The target was an MmcQ/YjbR family DNA-binding protein from Pseudomonadota.

Target sequence: MNEKALRQLTAAWPGVEAGTKWEDDLVFTVAGKMFCVTCLRGPQQGSISFKVEDERFLEFTGRPGFIPAPYLARAHWVQIASAKPLPATELRELIRRSYELVRAKLPKKTQRELAD

The starting design was an 88-residue minibinder: SSLRSQKAGVLEAGERVFEEFLGRRAAGEPVEDAAQAFRRAIFEVADLDPDDTEFTMSIAKKFLKAVQTGSEELFQEVLQMVFRFLAQ

In silico complex, binder last:
């Protein structure tokens, strides 16, 4: 899944913004909180990182193709490389799940405003 | 509380390891070697609030750039990020 596909996937989700950060990363946020990062250039180009459920983190990192996300393992983020394909439907579901997990930790007022 | 005690200890350690880094650089050590204790200290700071993922990524990326370039100015900027984070 490339930059264009990620933008298309997330465009209709309430509160989503996307922007380049740290020169080479495309960052997707919900109400200012990151839920998905893809590397645009360099050694990790095409990698996708996102949050998983705390209780499933070890399950995901035990699967081929998933690693703890660099720097974000303690936040229970995982990363997949561009060379390690997932079924497109599974990847879309995991990214949607990350959005929902991050949204659920927002202040309750913010969460209600997003539902409207 | 335990978080406040951890912040004070990390601040003191951060200042000490930055001065050690400068001394090792002045002695001619390669930047990657001189920065190892500094790297550990900044990630201890990030671990105080793992859910602040933007801070964690921002400090990690700036530190990586500082090591890649050998820029003492960028290392000082990383230290200032730590001070601002701990002052919150």
């Amino acid at each position: 899944m490339n930059e264009k596909a990620l933008r298309q996937l997330t465009a209709a989700w309430p509160g989503v913004e996307a922007g380049t950060k740290w020169e080479d990363d495309l960052v997707f946020t919900v109400a200012g909180k990151m839920f998905c990062v893809t590397c645009l250039r360099g050694p990790q180009q095409g990698s996708i990182s996102f949050k998983v459920e705390d209780e499933r983190f070890l399950e995901f990192t035990g699967r081929p193709g998933f690693i703890p996300a660099p720097y974000l393992a303690r936040a229970h983020w995982v990363q997949i490389a561009s060379a390690k394909p997932l079924p497109a439907t599974e990847l879309r579901e995991l990214i949607r799940r990350s959005y929902e997990l991050v949204r659920a930790k927002l202040p309750k007022k913010t969460q209600r405003e997003l539902a409207d | 509380s335990s978080l406040r005690s951890q912040k004070a200890g990390v601040l003191e350690a951060g200042e000490r390891v930055f001065e050690e880094f400068l001394g090792r650089r002045a002695a001619g050590e390669p930047v990657e070697d001189a920065a190892q204790a500094f790297r550990r200290a900044i990630f201890e700071v990030a671990d105080l609030d793992p859910d602040d993922t933007e801070f964690t990524m921002s400090i990690a990326k700036k530190f990586l750039k500082a090591v890649q370039t050998g820029s003492e100015e960028l290392f000082q900027e990383v230290l200032q990020m730590v001070f601002r984070f701990l002052a919150q």

The site on the target combined aromatic and aliphatic residues (Trp22, Tyr71, Leu72 and Trp77) with charged ones, including Lys21, Asp25, Arg74 and Lys105. The binder met it with helix 2, helix 3 and their connecting loop. All structures and outcomes were computed, not measured in an assay. Each mutant was made from, and compared with, the best design so far, called the reference. Changes always refer to the binder.

## Mutant 1

The mutant p.Arg4Leu/p.Ser58Arg ranked worse than the starting design. In helix 3, Ser58 had hydrogen-bonded to target Trp22, which arginine only grazed. Position 4, in helix 1, had no stable target contact in either form. The lost bond was a possible cause, but the changes were not separated.

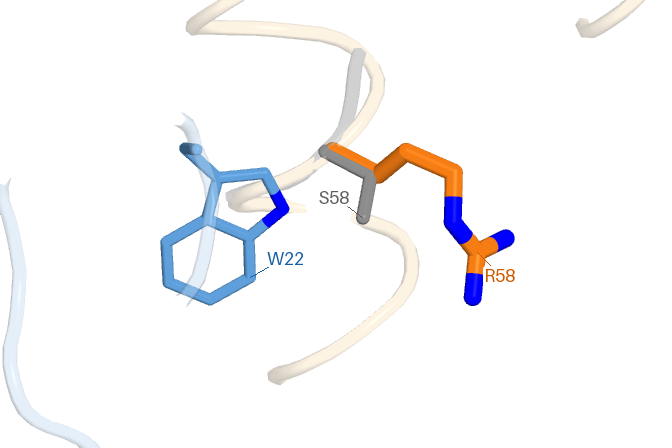
The change p.Ser58Arg beside target Trp22, with the old side chain gray, the new one orange and target residues blue. Only one of the repeated predictions is pictured each time, with dashes for its possible hydrogen bonds; a bond that most other predictions lack is treated as absent in the text.

## Mutant 2

With p.Pro50Tyr/p.Thr56Tyr, predicted binding was much weaker. The loop residue Pro50 had rested against target Arg74, whereas tyrosine made only glancing contact there, and binder Asp47 also lost its packing against Arg74. In helix 3, Tyr56 kept threonine's contact with target Tyr71 but not with Leu72. Either ring may have been too bulky.

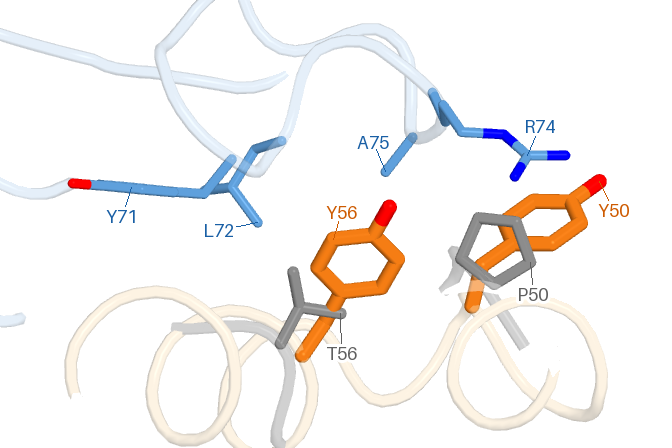
The changes p.Pro50Tyr/p.Thr56Tyr with target Tyr71, Leu72, Arg74 and Ala75.

## Mutant 3

The helix 3 pair p.Ala60Trp/p.Lys61Asn ranked far worse. Ala60 had lain against target Tyr71, while Lys61 had lain along target Trp22 and formed a salt bridge with Asp25. The mutant could not be placed reliably on the target, so crowding by tryptophan and loss of the charge pair remained conjectures.

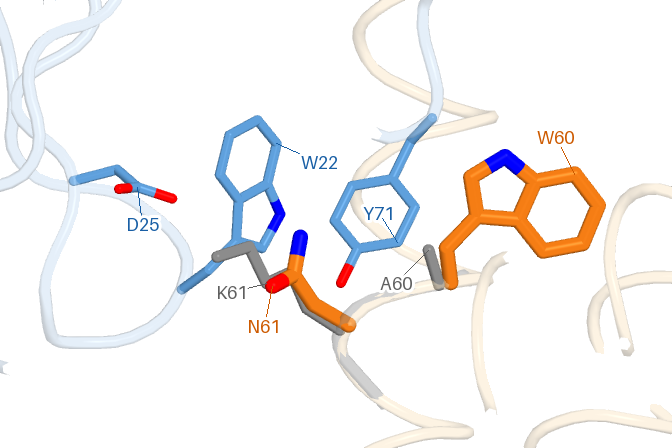
The changes p.Ala60Trp/p.Lys61Asn with target Trp22, Asp25 and Tyr71.

## Mutant 4

A much weaker binder was expected from p.Thr53Leu/p.Met57Ile. Both helix 3 positions kept their hydrophobic partners and additionally reached target Met34. However, binder Asp47 and Pro50 no longer packed against target Arg74, nor binder Thr56 against Tyr71, suggesting that the reshaped side chains disturbed the fit nearby.

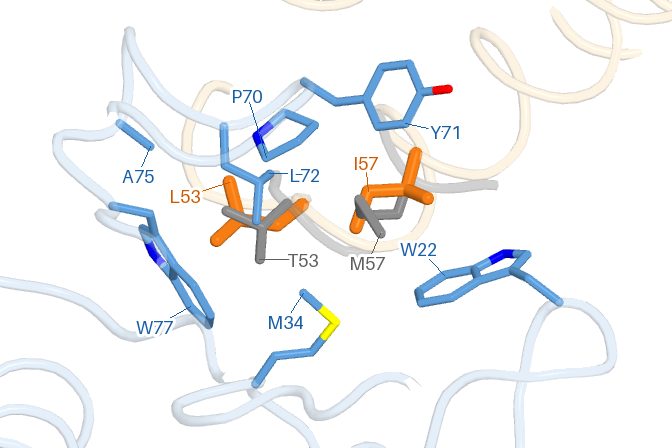
The changes p.Thr53Leu/p.Met57Ile among target Trp22, Met34, Tyr71, Leu72 and Trp77.

## Mutant 5

On its own, p.Met57Tyr ranked far worse. Tyrosine retained methionine's contacts with target Trp22, Tyr71 and Leu72 and added Asp25, but binder Asp47 lost its salt bridge to Arg74, and Thr56 its packing against Tyr71. A rigid ring probably suited this hydrophobic patch less well than flexible methionine.

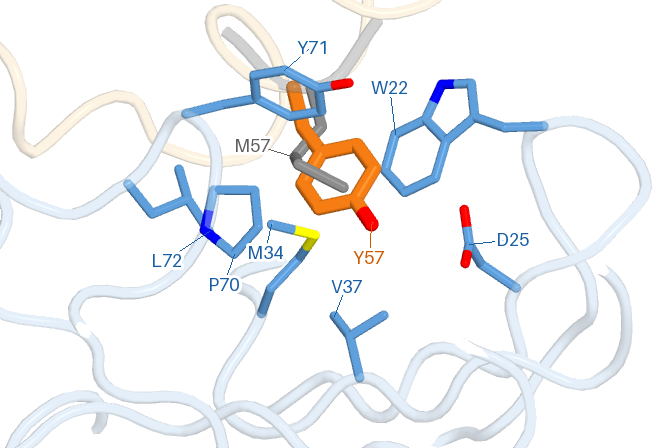
The change p.Met57Tyr among target Trp22, Asp25, Tyr71 and Leu72.

## Mutant 6

The change p.Ala60Gly weakened predicted binding. Alanine's methyl group had sat against target Tyr71, which glycine scarcely reached. Losing this small nonpolar contact, perhaps together with glycine's poor helix propensity, could explain the result.

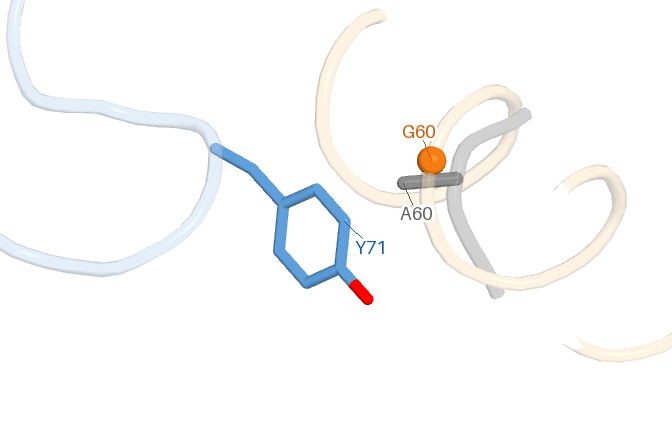
The change p.Ala60Gly beside target Tyr71.

## Mutant 7

The loop mutant p.Pro50Glu ranked worse. Despite its complementary charge, glutamate formed no salt bridge with target Arg74 and only brushed that residue and Ala75. Proline's packing against Arg74, or its restraint of the loop, appeared to be worth more.

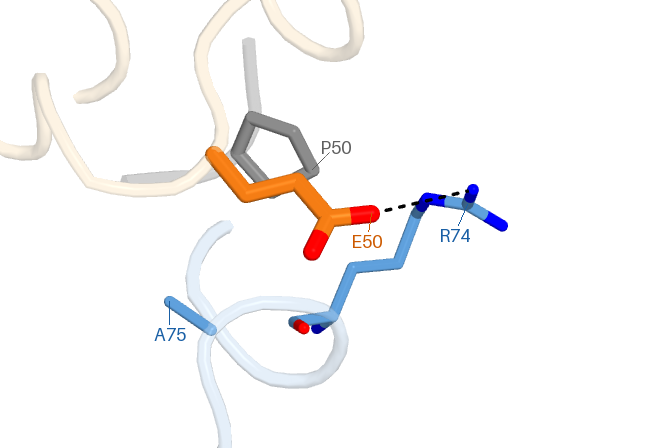
The change p.Pro50Glu near target Arg74 and Ala75.

## Mutant 8

With p.Arg24Lys, predicted binding was stronger, and this mutant became the reference. Neither side chain at this helix 1 position held a lasting target contact. Elsewhere, binder Ala35 and Arg39 settled against target Tyr71, Arg39 approached the similarly charged target Arg74, and Asp47 lost its hold on Arg74. These mixed shifts did not clearly explain the gain.

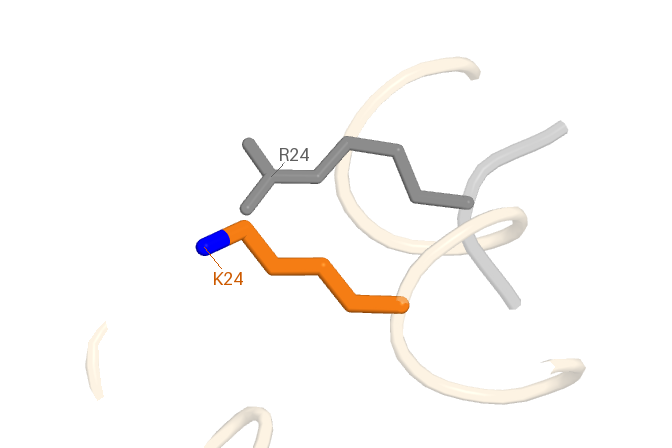
The change p.Arg24Lys, with the old binder laid onto the new pose and no target residue close enough to draw.

## Mutant 9

The mutant p.Lys61Leu was expected to be a much weaker binder. Leucine still lay against target Trp22 but could not replace lysine's salt bridge to Asp25, and the contacts around target Tyr71 and Arg74 reverted towards their starting arrangement. Nonpolar contact alone seemed insufficient at position 61.

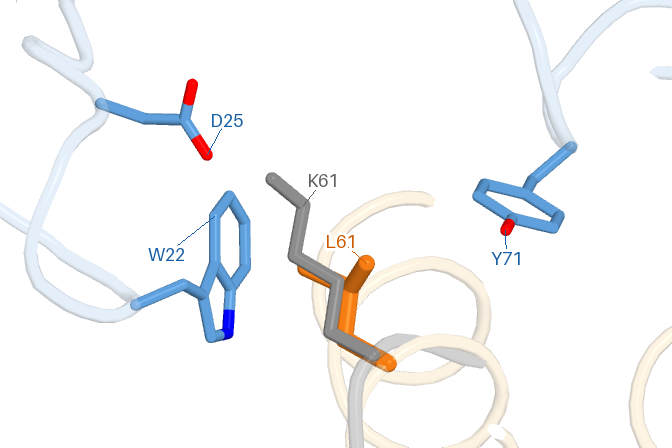
The change p.Lys61Leu with target Trp22, Asp25 and Tyr71.

## Mutant 10

Together, p.Phe43Ile/p.Leu64Ile ranked worse. In the reference, Phe43 of helix 2 leaned on target Arg74, whereas isoleucine found no consistent partner. Position 64 stayed at the fringe of target Tyr71. Aromatic rings pair well with arginine's flat guanidinium group, making the missing ring the likelier, though unproven, cause.

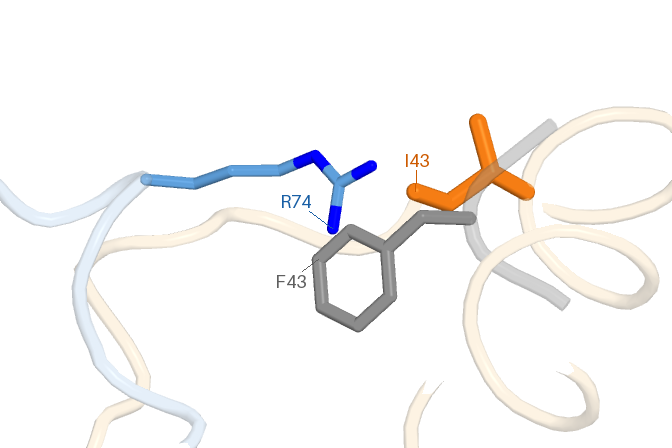
The change p.Phe43Ile beside target Arg74.

## Mutant 11

The double charge reversal p.Arg39Glu/p.Arg40Asp ranked better and was carried forward. Glu39 gave up most of arginine's contact with target Tyr71 but removed a positive charge near target Arg74. Asp40 formed a salt bridge to Arg74, where Arg40 had lacked a steady partner, and binder Gln36 gained a hydrogen bond to the Tyr71 backbone. Better charge complementarity along helix 2 plausibly explained the joint effect.

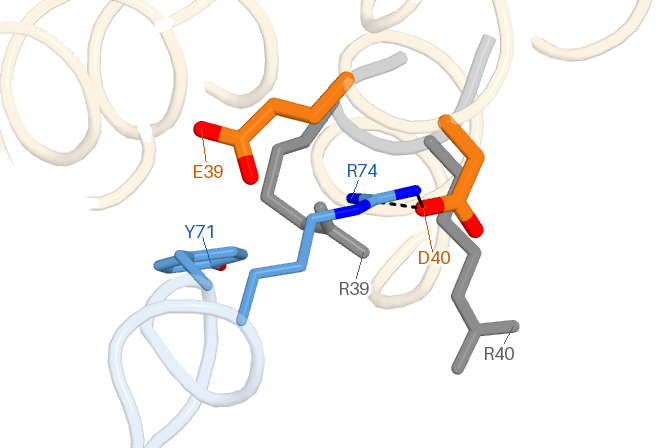
The changes p.Arg39Glu/p.Arg40Asp with target Tyr71 and Arg74.

## Mutant 12

After p.Phe43His, predicted binding was essentially unchanged, and the reference was retained. Histidine rested on target Arg74 as phenylalanine had, consistent with a preference for a flat ring. New contacts from binder Pro50 to target Ala75 and binder Asp52 to target Lys33 brought no evident advantage.

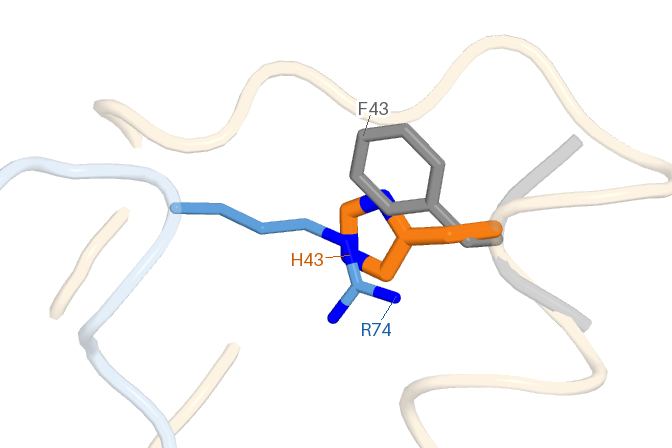
The change p.Phe43His beside target Arg74.

## Mutant 13

The combination p.Glu39Asp/p.Lys61Met gave weaker predicted binding. Asp39 gained a salt bridge with target Arg74, while Met61 stayed against target Trp22 but lost the bridge to Asp25. Given the result with leucine at position 61, that loss probably outweighed the gain.

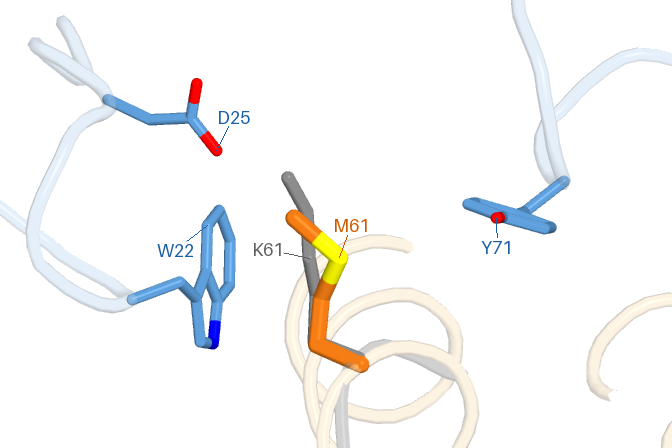
The change p.Lys61Met with target Trp22, Asp25 and Tyr71.

## Mutant 14

The mutant p.Lys61Tyr ranked about level with the reference and was not kept. Tyrosine also gave up the bridge to target Asp25, but it packed against Trp22 and Glu23 and hydrogen-bonded to the latter. This alternative polar contact may have compensated in a way that leucine and methionine could not.

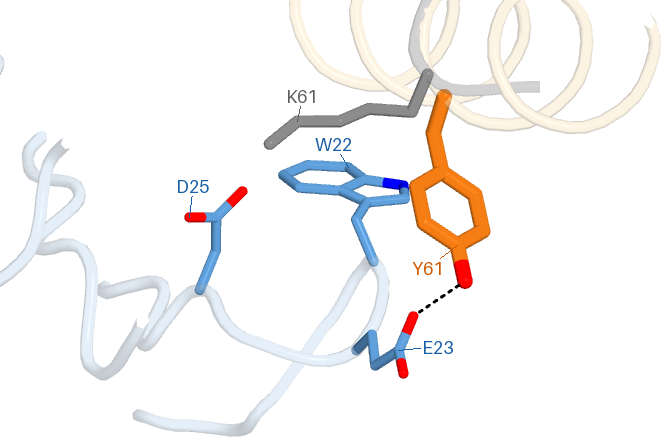
The change p.Lys61Tyr with target Trp22, Glu23 and Asp25.

## Mutant 15

The change p.Glu32Val made little difference to predicted binding and was set aside. Glu32, in a loop, had only skimmed target Tyr71, and valine made no persistent contact, as suited a peripheral position.

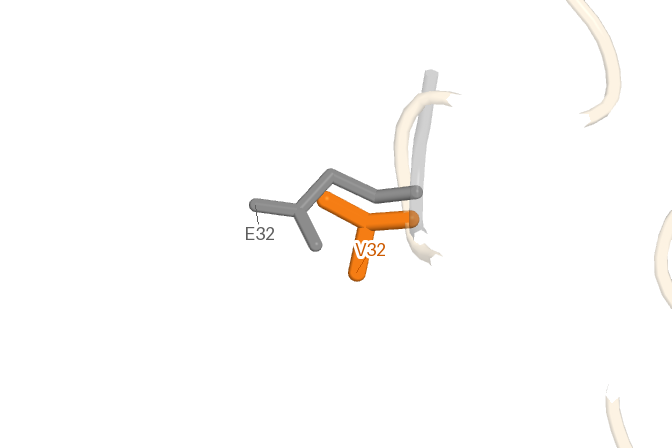
The change p.Glu32Val, with no target residue near enough to draw.

## Mutant 16

The helix 2 mutant p.Ala35Gly/p.Glu39Leu was expected to be a stronger binder and became the reference. Leu39 packed against target Tyr71, which glutamate had hardly reached, while Gly35 largely withdrew from it. Binder Gln36 also gained packing against Tyr71, and Thr56 lost it. Leucine's nonpolar surface probably suited the ring, and glycine may have made room, but neither was tested alone.

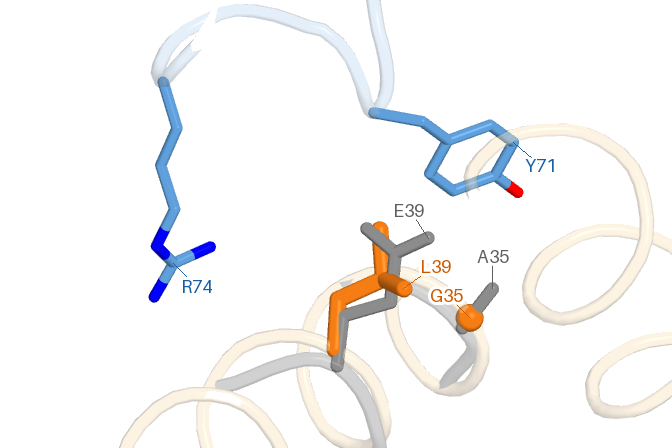
The changes p.Ala35Gly/p.Glu39Leu with target Tyr71 and Arg74.

## Mutant 17

With p.Ser58Arg/p.Gln76Glu, the ranking was about the same, and the reference stood. Arg58 exchanged serine's hydrogen bond for packing against target Trp22, while position 76, in helix 4, remained without a stable contact. Arginine lay against the ring more fully than in mutant 1, which may explain its tolerance here, although the background and accompanying change also differed.

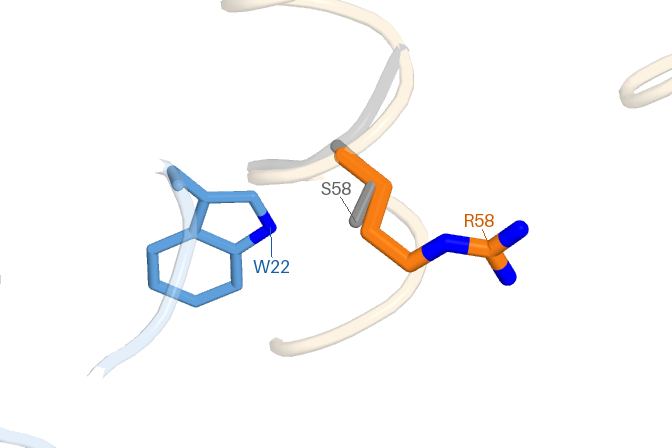
The change p.Ser58Arg beside target Trp22.

## Mutant 18

For p.Gly35Ile/p.Pro50Met, predicted binding was far weaker. Ile35 pressed against target Tyr71, while binder Gln36 lost both its packing and its hydrogen bond there. Met50 kept proline's contact with target Arg74 but not Ala75. Isoleucine may have displaced Gln36, though replacing proline could also have contributed.

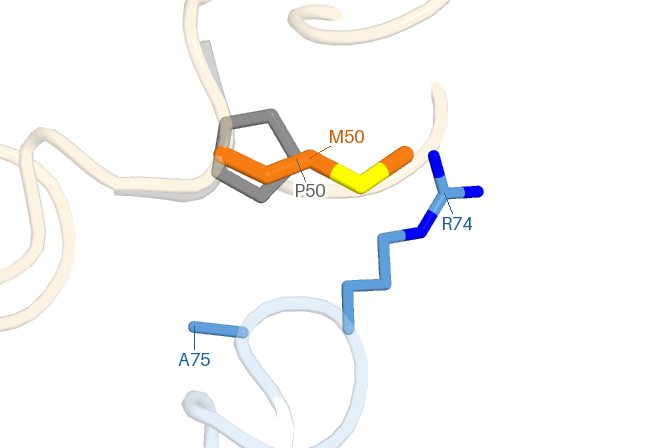
The change p.Pro50Met near target Arg74 and Ala75.

## The final design and the target's preferences

The best design was mutant 16, which carried p.Arg24Lys/p.Ala35Gly/p.Arg39Leu/p.Arg40Asp and ranked far better than the start, with a confidently predicted interface.

Final sequence: SSLRSQKAGVLEAGERVFEEFLGKRAAGEPVEDAGQAFLDAIFEVADLDPDDTEFTMSIAKKFLKAVQTGSEELFQEVLQMVFRFLAQ

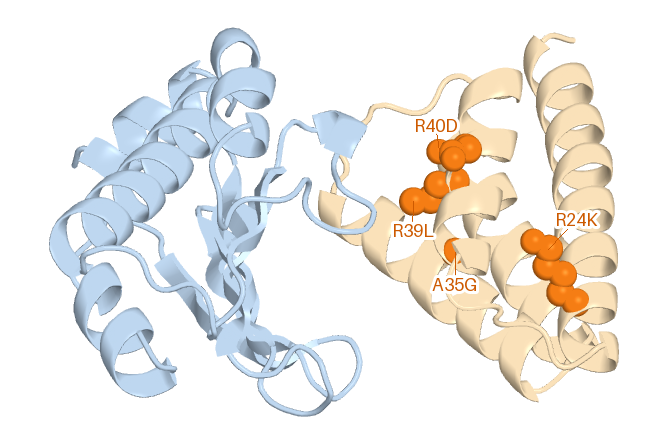
The final complex, with the target pale blue, the binder pale orange and side chains that differ from the start as orange spheres.

In binder helix 2, the predictions favored Gly35, Gln36 and nonpolar Leu39 around target Tyr71, with acidic Asp40 and a flat ring at position 43 facing target Arg74. In the loop they favored Pro50, beside which Asp51 and Asp52 paired with target Lys105 and Lys33. Lys24 was preferred for unclear reasons.

In helix 3, they favored flexible Met57 against target Trp22, Tyr71 and Leu72, flanked by compact Thr53, Thr56 and Ala60, with Glu54 bridging to target Lys21 and Ser58 bonding to Trp22. Position 61 did best with lysine or tyrosine, which combined packing against Trp22 with a polar bond to an acidic target residue. The predictions disfavored a purely nonpolar residue at 61, tyrosine at 57, glycine at 60 and replacement of Pro50. On the less direct evidence of paired changes, they also argued against positive charge near target Arg74 and added bulk at 35, 53, 56 or 60.